Engineer: What is the target, and where on it does the binder sit?

Analyst: The target is the catalytic domain of a tRNA intron endonuclease from Acidianus, an archaeon; enzymes of this family cut introns out of precursor tRNA. The site is a greasy groove lined by helix residues Ile13, Leu23, Trp37, Ile40 and Ile44. Around it lie polar and charged residues: Glu20, Asp45 and Asp114, plus a loop with Lys111 and Tyr112.

Engineer: The binder is a nanobody, numbered here straight along its chain. These are the two sequences.

Target: MTETKVEELLTKIMSSKISEKDLQELQAIYSNDKNFWNKISVVIDLRLRSKKAKISSKVDNLIYLYDSSGKVIGIVIIYNENEPLKINEIFKFIEIAKSSNVDAYLAIIDKYGDITYYNLSEVSLSKG
Starting nanobody: EVQLVESGGGLVQAGGSLRLSCVASGIIYSSKGKAWYRQPPGNERDWVATIFSTFTIYADSVKGRFTVSRDNAKNTLYLQMNSLEPEDTATYYCWDYSHKIWGQGTLVTVSS

The two are predicted to dock like this:
């Protein structure tokens, strides 16, 4: 029921029908998650861009993208600008996306809350 | 120490406008989960608006009349209040979800 409840709350946000009680409930679901507002900000921004996006309940800082049939077509990983990028973690996400035949994106949130997206599926690295 | 300081309140006639400011000190950024609340005399605090990153949601009672904006360089969140009505009379507070702190409030009085 928690995943269903999160979707109900996000729908209320997107339709401007959310109350303060609803916001408190959403925060309670993520009560010990320091990335709470980042995850909410990114999923809302993606939905405003007409993407079918859902927050992962199993993997921290991950968002799933879906097509109209409900198939996962992409993954989005979230980093704050004040976090060092861990290149080995980025490569792991790219490999997971390739093995699952989905696109990989990186969302970076700056200190003002502005979000920049990078398409990691088109990254090609040369052997050195 | 992290602090929020509201200003811009005052006495205004119905139909008038005011702009409130919420200045954050320390490492609070206005776009990282902040809200405006108001407390009418003798009543509980009512939610007014919440800003996520670049998206803002509003209580039904203020939609179309109130607008939240920000100035990141000044660490300031604004509440532009237009078409004010006597029921908008309240002490207005800024709230930071991350640090769970309130400002001290700024009083808005709307006369009929």
């Amino acid at each position: 029921m928690t995943e269903t409840k999160v979707e109900e709350l996000l729908t209320k946000i997107m339709s401007s029908k959310i109350s303060e009680k609803d916001l408190q409930e959403l925060q309670a679901i993520y009560s010990n998650d320091k990335n709470f507002w980042n995850k909410i900000s990114v999923v809302i921004d993606l939905r405003l861009r007409s993407k079918k996006a859902k927050i992962s309940s199993k993997v921290d800082n991950l968002i799933y993208l879906y097509d109209s049939s409900g198939k996962v077509i992409g993954i989005v990983i979230i980093y704050n600008e004040n976090e060092p990028l861990k290149i080995n973690e980025i490569f792991k996400f790219i490999e997971i996306a390739k093995s699952s035949n989905v696109d990989a994106y990186l969302a970076i949130i700056d200190k003002y809350g502005d979000i920049t997206y990078y398409n990691l599926s088109e990254v090609s690295l040369s052997k050195g | 120490e992290v602090q929020l300081v509201e200003s811009g309140g005052g006495l205004v006639q119905a139909g008038g406008s005011l702009r409130l400011s919420c200045v954050a000190s320390g490492i609070i950024y206005s776009s990282k989960g902040k809200a405006w609340y108001r407390q009418p005399p003798g009543n509980e605090r009512d939610w007014v608006a919440t800003i996520f990153s670049t998206f803002t949601i509003y209580a039904d009672s203020v939609k179309g009349r109130f607008t939240v904006s920000r100035d990141n360089a000044k660490n300031t969140l604004y509440l532009q209040m237009n078409s004010l009505e006597p029921e908008d009379t309240a002490t207005y507070y800024c709230w930071d979800y991350s640090h769970k702190i309130w400002g001290q409030g700024t009083l808005v009085t709307v006369s009929s």

Engineer: How does that starting design hold on?

Analyst: In the model, its second loop fills the groove: Phe52 lies against target Leu23, Trp37 and Ile40, Phe55 against Ile13 and Ile44, and Ile57 against Ile18 and Leu23. Tyr97, in the third loop, covers Gln27 and Trp37. Polar contacts ring this core, with binder Ser31 and Ser53 bonding to the target's backbone and Arg70 pairing with Asp114. Everything said here about binding, good or bad, comes from computed structures, not from measurements. The starting design is the first reference.

Engineer: Take valine in place of Phe55, in the second loop. What happens?

Analyst: Phe55 rests on target Ile13 and Ile44. The swap is predicted to be neutral, so the reference stays. Val55 still touches Ile44 but no longer Ile13, and binder Tyr37 loses its hydrogen bond to Glu20. Valine is smaller yet still greasy, which probably explains why part of the contact survives.

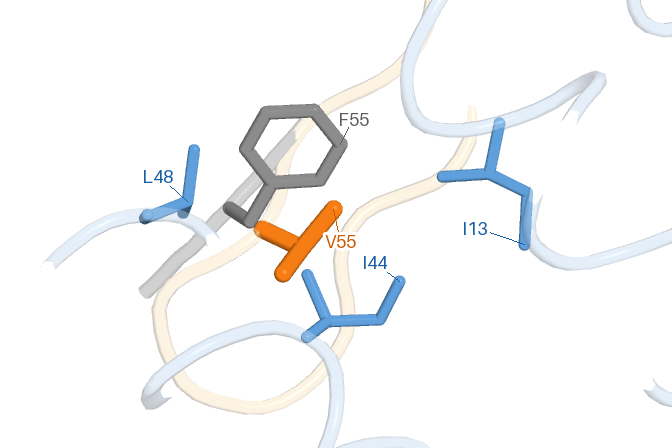
Valine in place of Phe55 (new side chain orange, old one gray), with target residues Ile13, Ile44 and Leu48 in blue. Only one of the repeated predictions is pictured each time, with dashes for its possible hydrogen bonds; the text counts only contacts that most of the models share.

Engineer: And leucine in place of Gly33, in the first loop?

Analyst: Gly33 has no side chain and only grazes target Trp37. This variant is predicted to be deleterious, and the reference is kept. The model gives no trustworthy placement for the altered complex, so there are no new contacts to read. A likely reason is bulk: leucine adds a side chain where there was none.

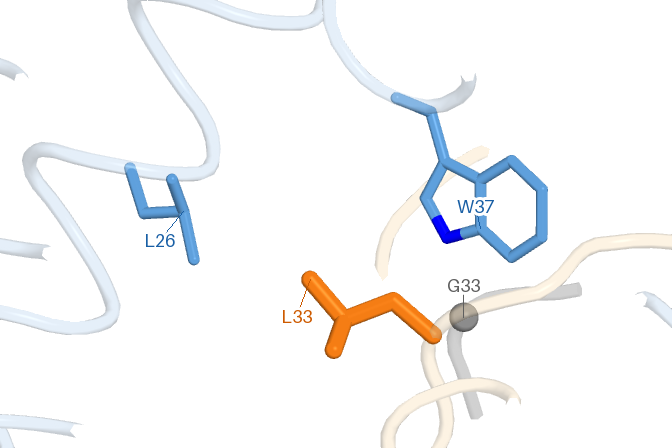
Leucine in place of Gly33, near target residues Leu26 and Trp37.

Engineer: What about methionine in place of Phe52, in the middle of the second loop?

Analyst: Phe52 touches Leu23, Trp37 and Ile40 in the groove. Methionine here is predicted to be deleterious, so Phe52 remains in the reference. The binding pose becomes uncertain. Methionine is greasy too, but its long, flexible chain may fill the groove less firmly.

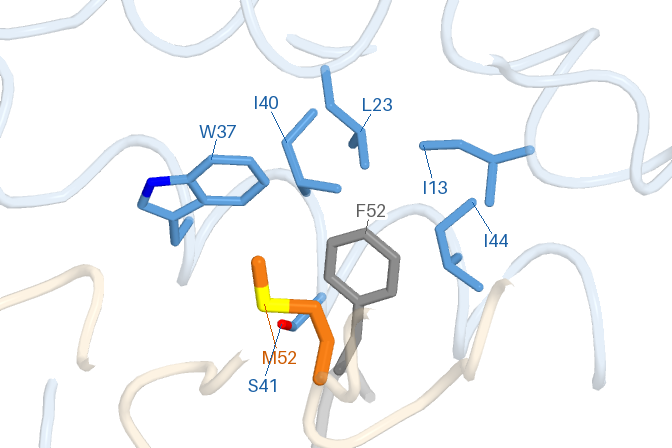
Methionine in place of Phe52, with target residues including Leu23, Trp37 and Ile40.

Engineer: Now three swaps at once: isoleucine in place of Tyr29, tyrosine in place of Ser53 and leucine in place of Tyr97.

Analyst: Tyr29 lies on target Lys111, Ser53 bonds to the backbone of Gly113 and rests on that residue, and Tyr97 covers Gln27 and Trp37. Together the swaps are predicted to be deleterious, and the reference doesn't change. No dependable pose comes out. Two aromatic side chains are lost and a small one becomes bulky, but the trio can't show which change matters.

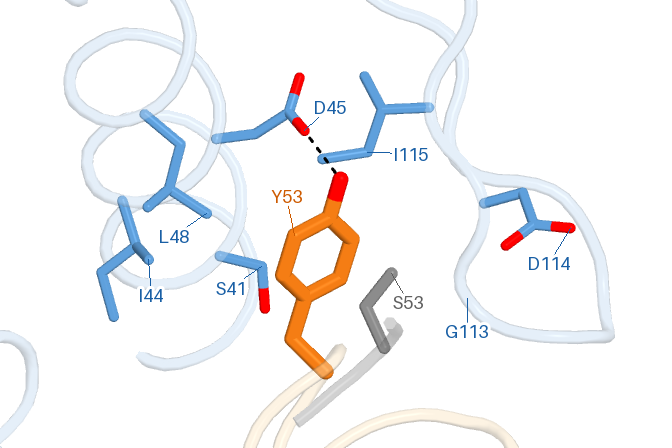
Tyrosine in place of Ser53, with target residues including Ser41, Asp45, Gly113 and Asp114.

Engineer: Suppose the three are serine in place of Thr50, asparagine in place of Ser53 and, again, leucine in place of Tyr97?

Analyst: Thr50 sits against target Leu23; Ser53 and Tyr97 have the contacts just described. This variant is predicted to be strongly deleterious, and the reference stands. Again the model can't place the binder reliably. Serine lacks threonine's methyl group, so it offers Leu23 less greasy surface, but that may be only a small part of the loss.

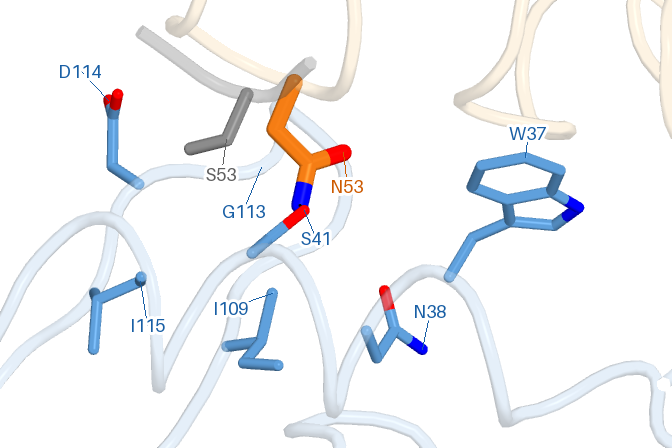
Asparagine in place of Ser53, with target residues including Trp37, Ser41, Gly113 and Asp114.

Engineer: Then glutamate in place of Ser53, valine in place of Tyr97 and isoleucine in place of Ser98?

Analyst: Ser53 holds Gly113, Tyr97 covers Gln27 and Trp37, and Ser98 comes only marginally near Trp37. The combination is predicted to be strongly deleterious, so nothing carries forward. Its pose can't be trusted either. Glutamate brings a negative charge close to target Asp45 and Asp114, and repulsion is a plausible contributor, though the three swaps aren't separated.

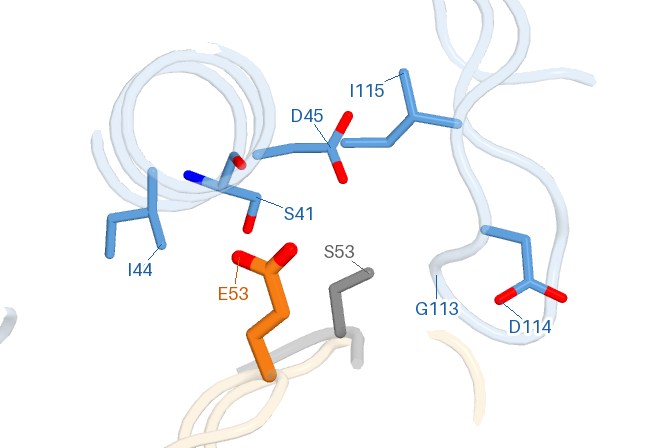
Glutamate in place of Ser53, with target residues including Asp45, Gly113 and Asp114.

Engineer: A single swap next: aspartate in place of Thr54.

Analyst: Thr54, in the second loop, is close to target Asp45 but makes little contact. Aspartate there is predicted to be deleterious, and the reference keeps its threonine. The modelled placement loses its certainty. Two negative charges near each other probably repel.

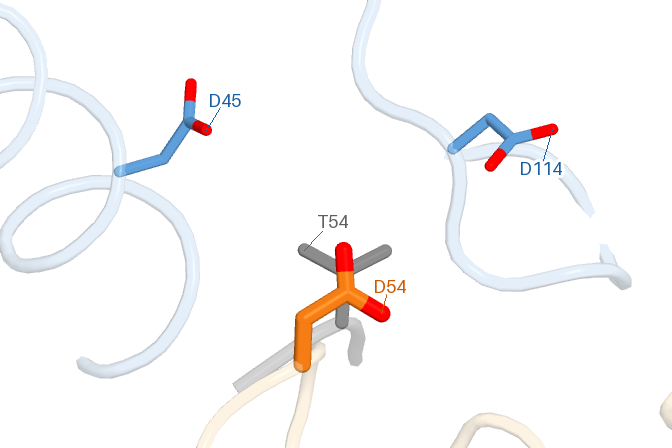
Aspartate in place of Thr54, near target residues Asp45 and Asp114.

Engineer: How about arginine in place of Tyr29, arginine in place of Phe52 and alanine in place of Ser53?

Analyst: The old residues touch Lys111, the Leu23, Trp37 and Ile40 patch, and Gly113, in that order. This variant is predicted to be deleterious, leaving the reference as it was. No reliable new contacts emerge. Arginine at position 52 would put a positive charge against a greasy surface, which is likely unfavorable, but the blame can't be divided among the three.

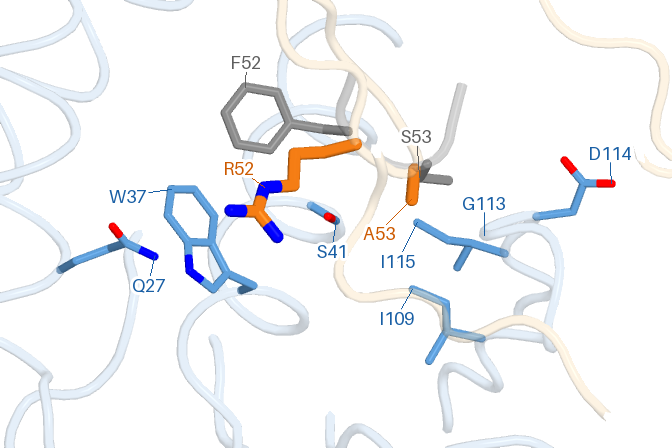
Arginine in place of Phe52 and alanine in place of Ser53, with target residues including Trp37, Ser41 and Gly113.

Engineer: Lysine in place of Tyr97, with nothing else changed?

Analyst: Tyr97 lies over Gln27 and Trp37. Lysine is predicted to be deleterious here, and Tyr97 stays in the reference. The model is unsure where the complex settles. A charged chain probably pays a price for being tucked against the groove's greasy surface.

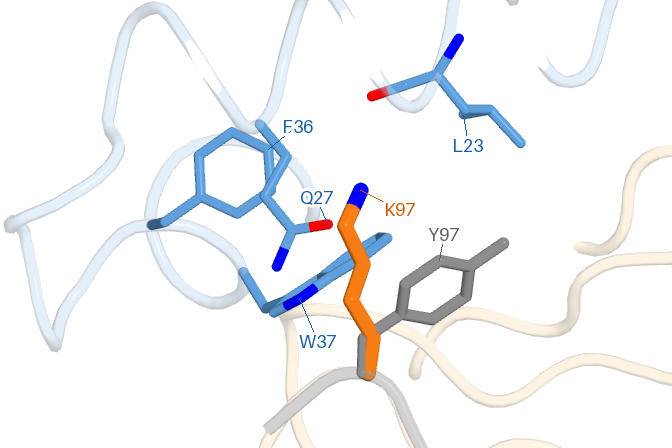
Lysine in place of Tyr97, laid onto the earlier design's pose, with target residues including Leu23, Gln27 and Trp37.

Engineer: And valine at that same position, in place of Tyr97?

Analyst: The contacts at stake are the same, Gln27 and Trp37. By itself this swap is predicted to be neutral, so the reference still has tyrosine. Val97 keeps Trp37 and gives up Gln27, while binder Thr54 gains a hydrogen bond to Asp45. Valine is small but uncharged and greasy, so it likely still suits Trp37.

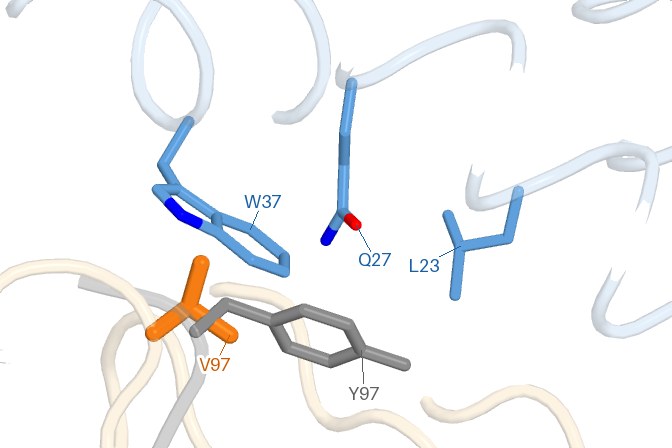
Valine in place of Tyr97, with target residues Leu23, Gln27 and Trp37.

Engineer: Another trio: arginine in place of Tyr29, isoleucine in place of Phe55 and phenylalanine in place of Tyr97.

Analyst: Tyr29 touches Lys111, Phe55 touches Ile13 and Ile44, and Tyr97 touches Gln27 and Trp37. The set is predicted to be deleterious and isn't carried forward. Confidence in the pose is lost. Arginine near Lys111 sets two positive charges close together, a possible cause, but the swaps come as a group.

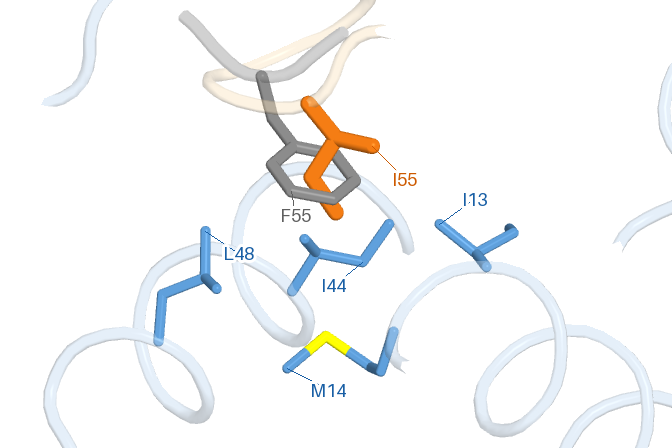
Isoleucine in place of Phe55, with target residues Ile13, Met14, Ile44 and Leu48.

Engineer: Back to position 53, alone this time: aspartate in place of Ser53?

Analyst: Ser53 bonds to the backbone of Gly113 and rests against it. This one swap is predicted to be strongly deleterious, and the reference retains serine. The model finds no convincing arrangement. Repulsion from nearby Asp45 and Asp114 is the likely reason, and here no other swap confuses the picture.

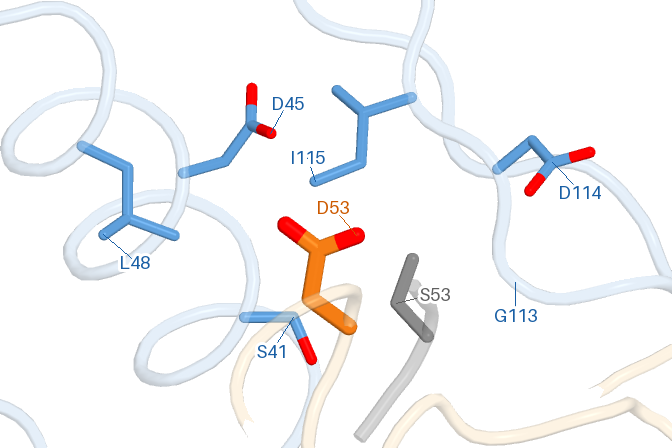
Aspartate in place of Ser53, with target residues including Asp45, Gly113 and Asp114.

Engineer: What does methionine in place of Lys34 do?

Analyst: Lys34, at the end of the first loop, has no lasting contact with the target. Even so, the swap is predicted to be deleterious, and the reference is unchanged. The pose is no longer secure, and the contacts offer no explanation.

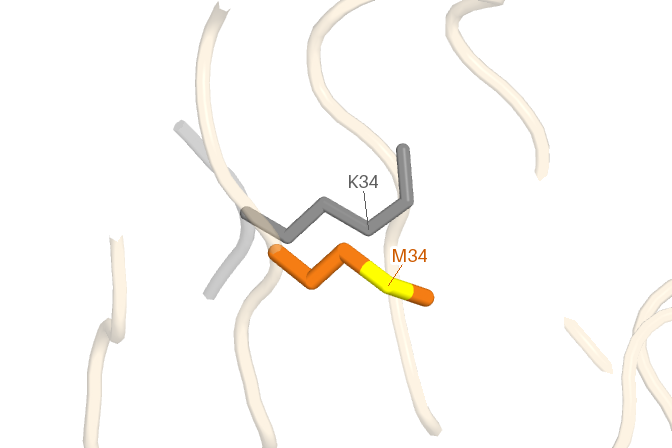
Methionine in place of Lys34, with no target residue close enough to be drawn.

Engineer: Leucine in place of Ile27, near the start of the first loop?

Analyst: Ile27 also lacks steady contact with the target. The swap is predicted to be beneficial, and the reference now carries Leu27. The new side chain doesn't reach the target either. Thr54 gains a hydrogen bond to Asp45, but the same bond appeared with Val97 without any predicted benefit, so the contacts don't really explain this result.

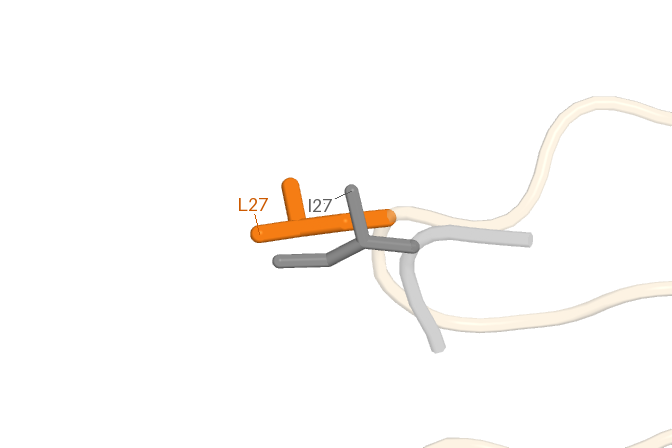
Leucine in place of Ile27, with no target residue close enough to be drawn.

Engineer: On that new reference, valine in place of Ile57?

Analyst: Ile57, at the end of the second loop, now rests on target Ile18. The variant is predicted to be beneficial, so the reference has both Leu27 and Val57. Val57 keeps the Ile18 contact, and Phe52 gains one with Leu23. The slightly smaller side chain may let the loop settle a little better.

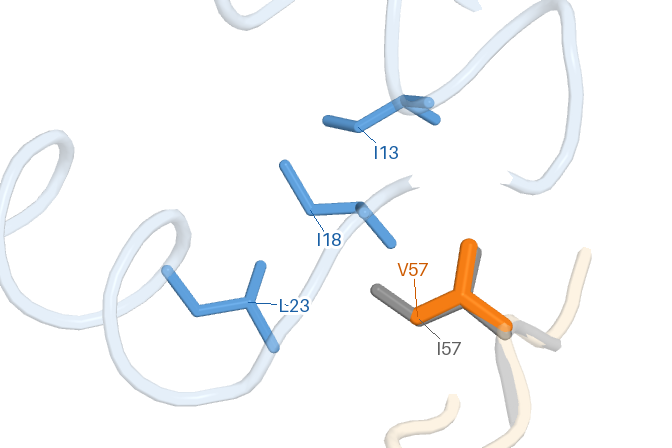
Valine in place of Ile57, with target residues Ile13, Ile18 and Leu23.

Engineer: Now serine in place of Tyr29, isoleucine in place of Phe52 and valine in place of Phe55.

Analyst: Tyr29 sits on Lys111, Phe52 on Leu23, Trp37 and Ile40, and Phe55 on Ile13 and Ile44. Together these are predicted to be strongly deleterious, and the reference holds. The binder shifts on the target. Ile52 reaches Ile13, Trp37 and Ile44, Val55 keeps only Ile13, and Ser29 hardly makes contact. Binder Ser31 also loses its bond to the backbone of Tyr112. Less greasy and aromatic surface overall is a reasonable suspicion, but no single swap can be blamed.

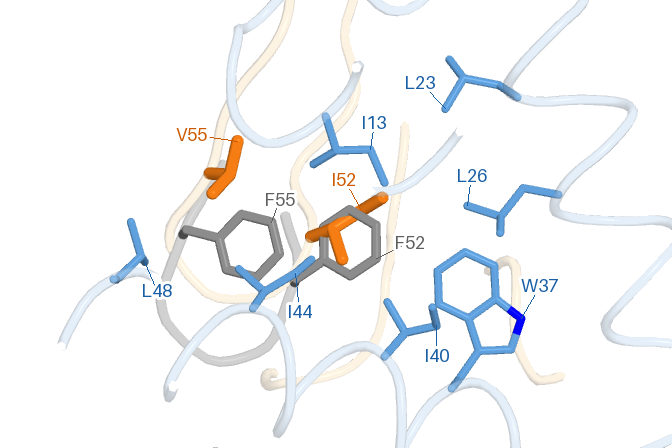
Isoleucine in place of Phe52 and valine in place of Phe55, with target residues including Ile13, Trp37 and Ile44.

Engineer: Does valine in place of Phe55 behave the same alone on this reference as it did on the starting design?

Analyst: Phe55 again covers Ile13 and Ile44. This time the swap is predicted to be strongly deleterious, where before it was neutral, and the reference keeps Phe55. Val55 still touches both isoleucines, but the pose shifts: Phe52 moves onto them too, and Ser53 loses its contacts with Ser41 and Gly113. The smaller side chain may leave room that Phe52 moves to fill. Why the starting design tolerates it isn't clear from the contacts.

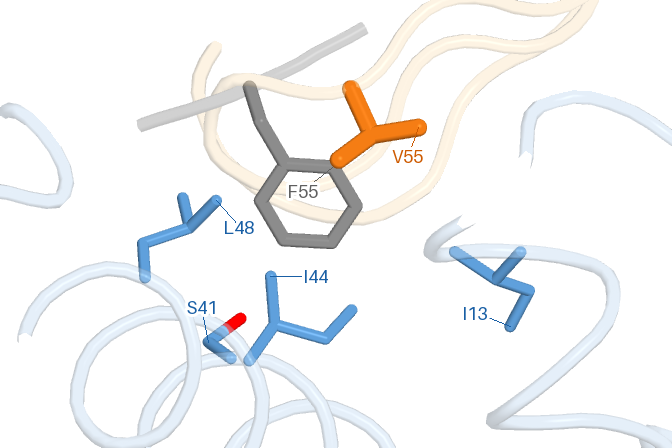
Valine in place of Phe55 on the later reference, with target residues Ile13, Ser41, Ile44 and Leu48.

Engineer: And threonine in place of Ser31, isoleucine in place of Phe52 and histidine in place of Ser53?

Analyst: Ser31 bonds to the backbone of Tyr112. Phe52 covers Leu23, Trp37 and Ile40, and Ser53 bonds to Ser41 and to the backbone of Gly113. The trio is predicted to be beneficial and becomes the reference. The pose shifts again. His53 now lies on Ile44, Asp45 and Leu48 and hydrogen-bonds to Asp45, Ile52 touches Ile13 and Trp37, and Phe55 adds Met14. Thr31 has no steady contact, and binder Tyr37 lets go of Glu20. Histidine's polar ring probably suits the mix of greasy residues and Asp45, though the three swaps aren't tested apart.

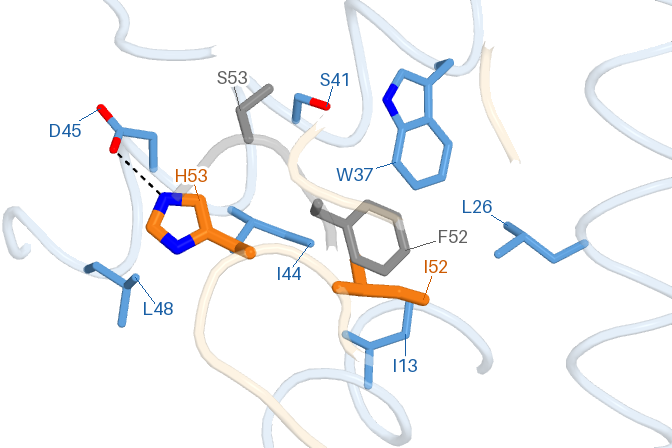
Isoleucine in place of Phe52 and histidine in place of Ser53, with target residues including Ile13, Trp37, Ile44, Asp45 and Leu48.

Engineer: So which design stands as the overall best?

Analyst: That last variant, with Leu27, Thr31, Ile52, His53 and Val57. It is predicted to be far better than the starting design, with moderate confidence in its interface.

Final nanobody: EVQLVESGGGLVQAGGSLRLSCVASGLIYSTKGKAWYRQPPGNERDWVATIIHTFTVYADSVKGRFTVSRDNAKNTLYLQMNSLEPEDTATYYCWDYSHKIWGQGTLVTVSS

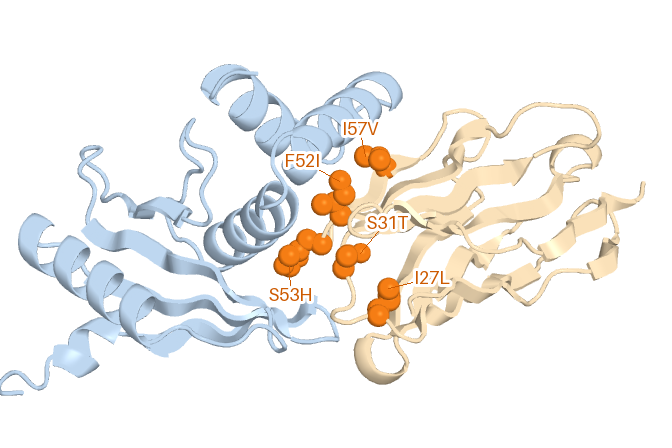
The whole final complex, target pale blue and binder pale orange, with the side chains that differ from the start as orange spheres.

Engineer: What, then, does this target want from a binder?

Analyst: The predictions favor a greasy second loop set into the helical groove. Position 55 carries much of it: phenylalanine reaches Ile13, Met14, Ile44 and Leu48 in the final model, and valine is at best neutral there. Position 52 needs a firm greasy side chain. Phenylalanine works, methionine doesn't, and isoleucine appears in both a losing and a winning combination, so its value depends on its neighbors. At 57, valine is favored over isoleucine.

Position 53 faces Asp45 and Asp114, so acids are best avoided there; aspartate fails by itself. Histidine looks promising, but only as part of a trio. Position 54 also disfavors aspartate. At 97, against Trp37, an uncharged side chain is preferred: tyrosine serves, valine is tolerated alone, and lysine is not.

In the first loop, Gly33 is best left without a side chain and Lys34 left alone, even though Lys34 touches nothing. Tyr29 seems worth keeping, but it was only ever replaced alongside other residues. Leu27 helps for reasons the contacts don't show, a reminder that residues away from the interface can matter too.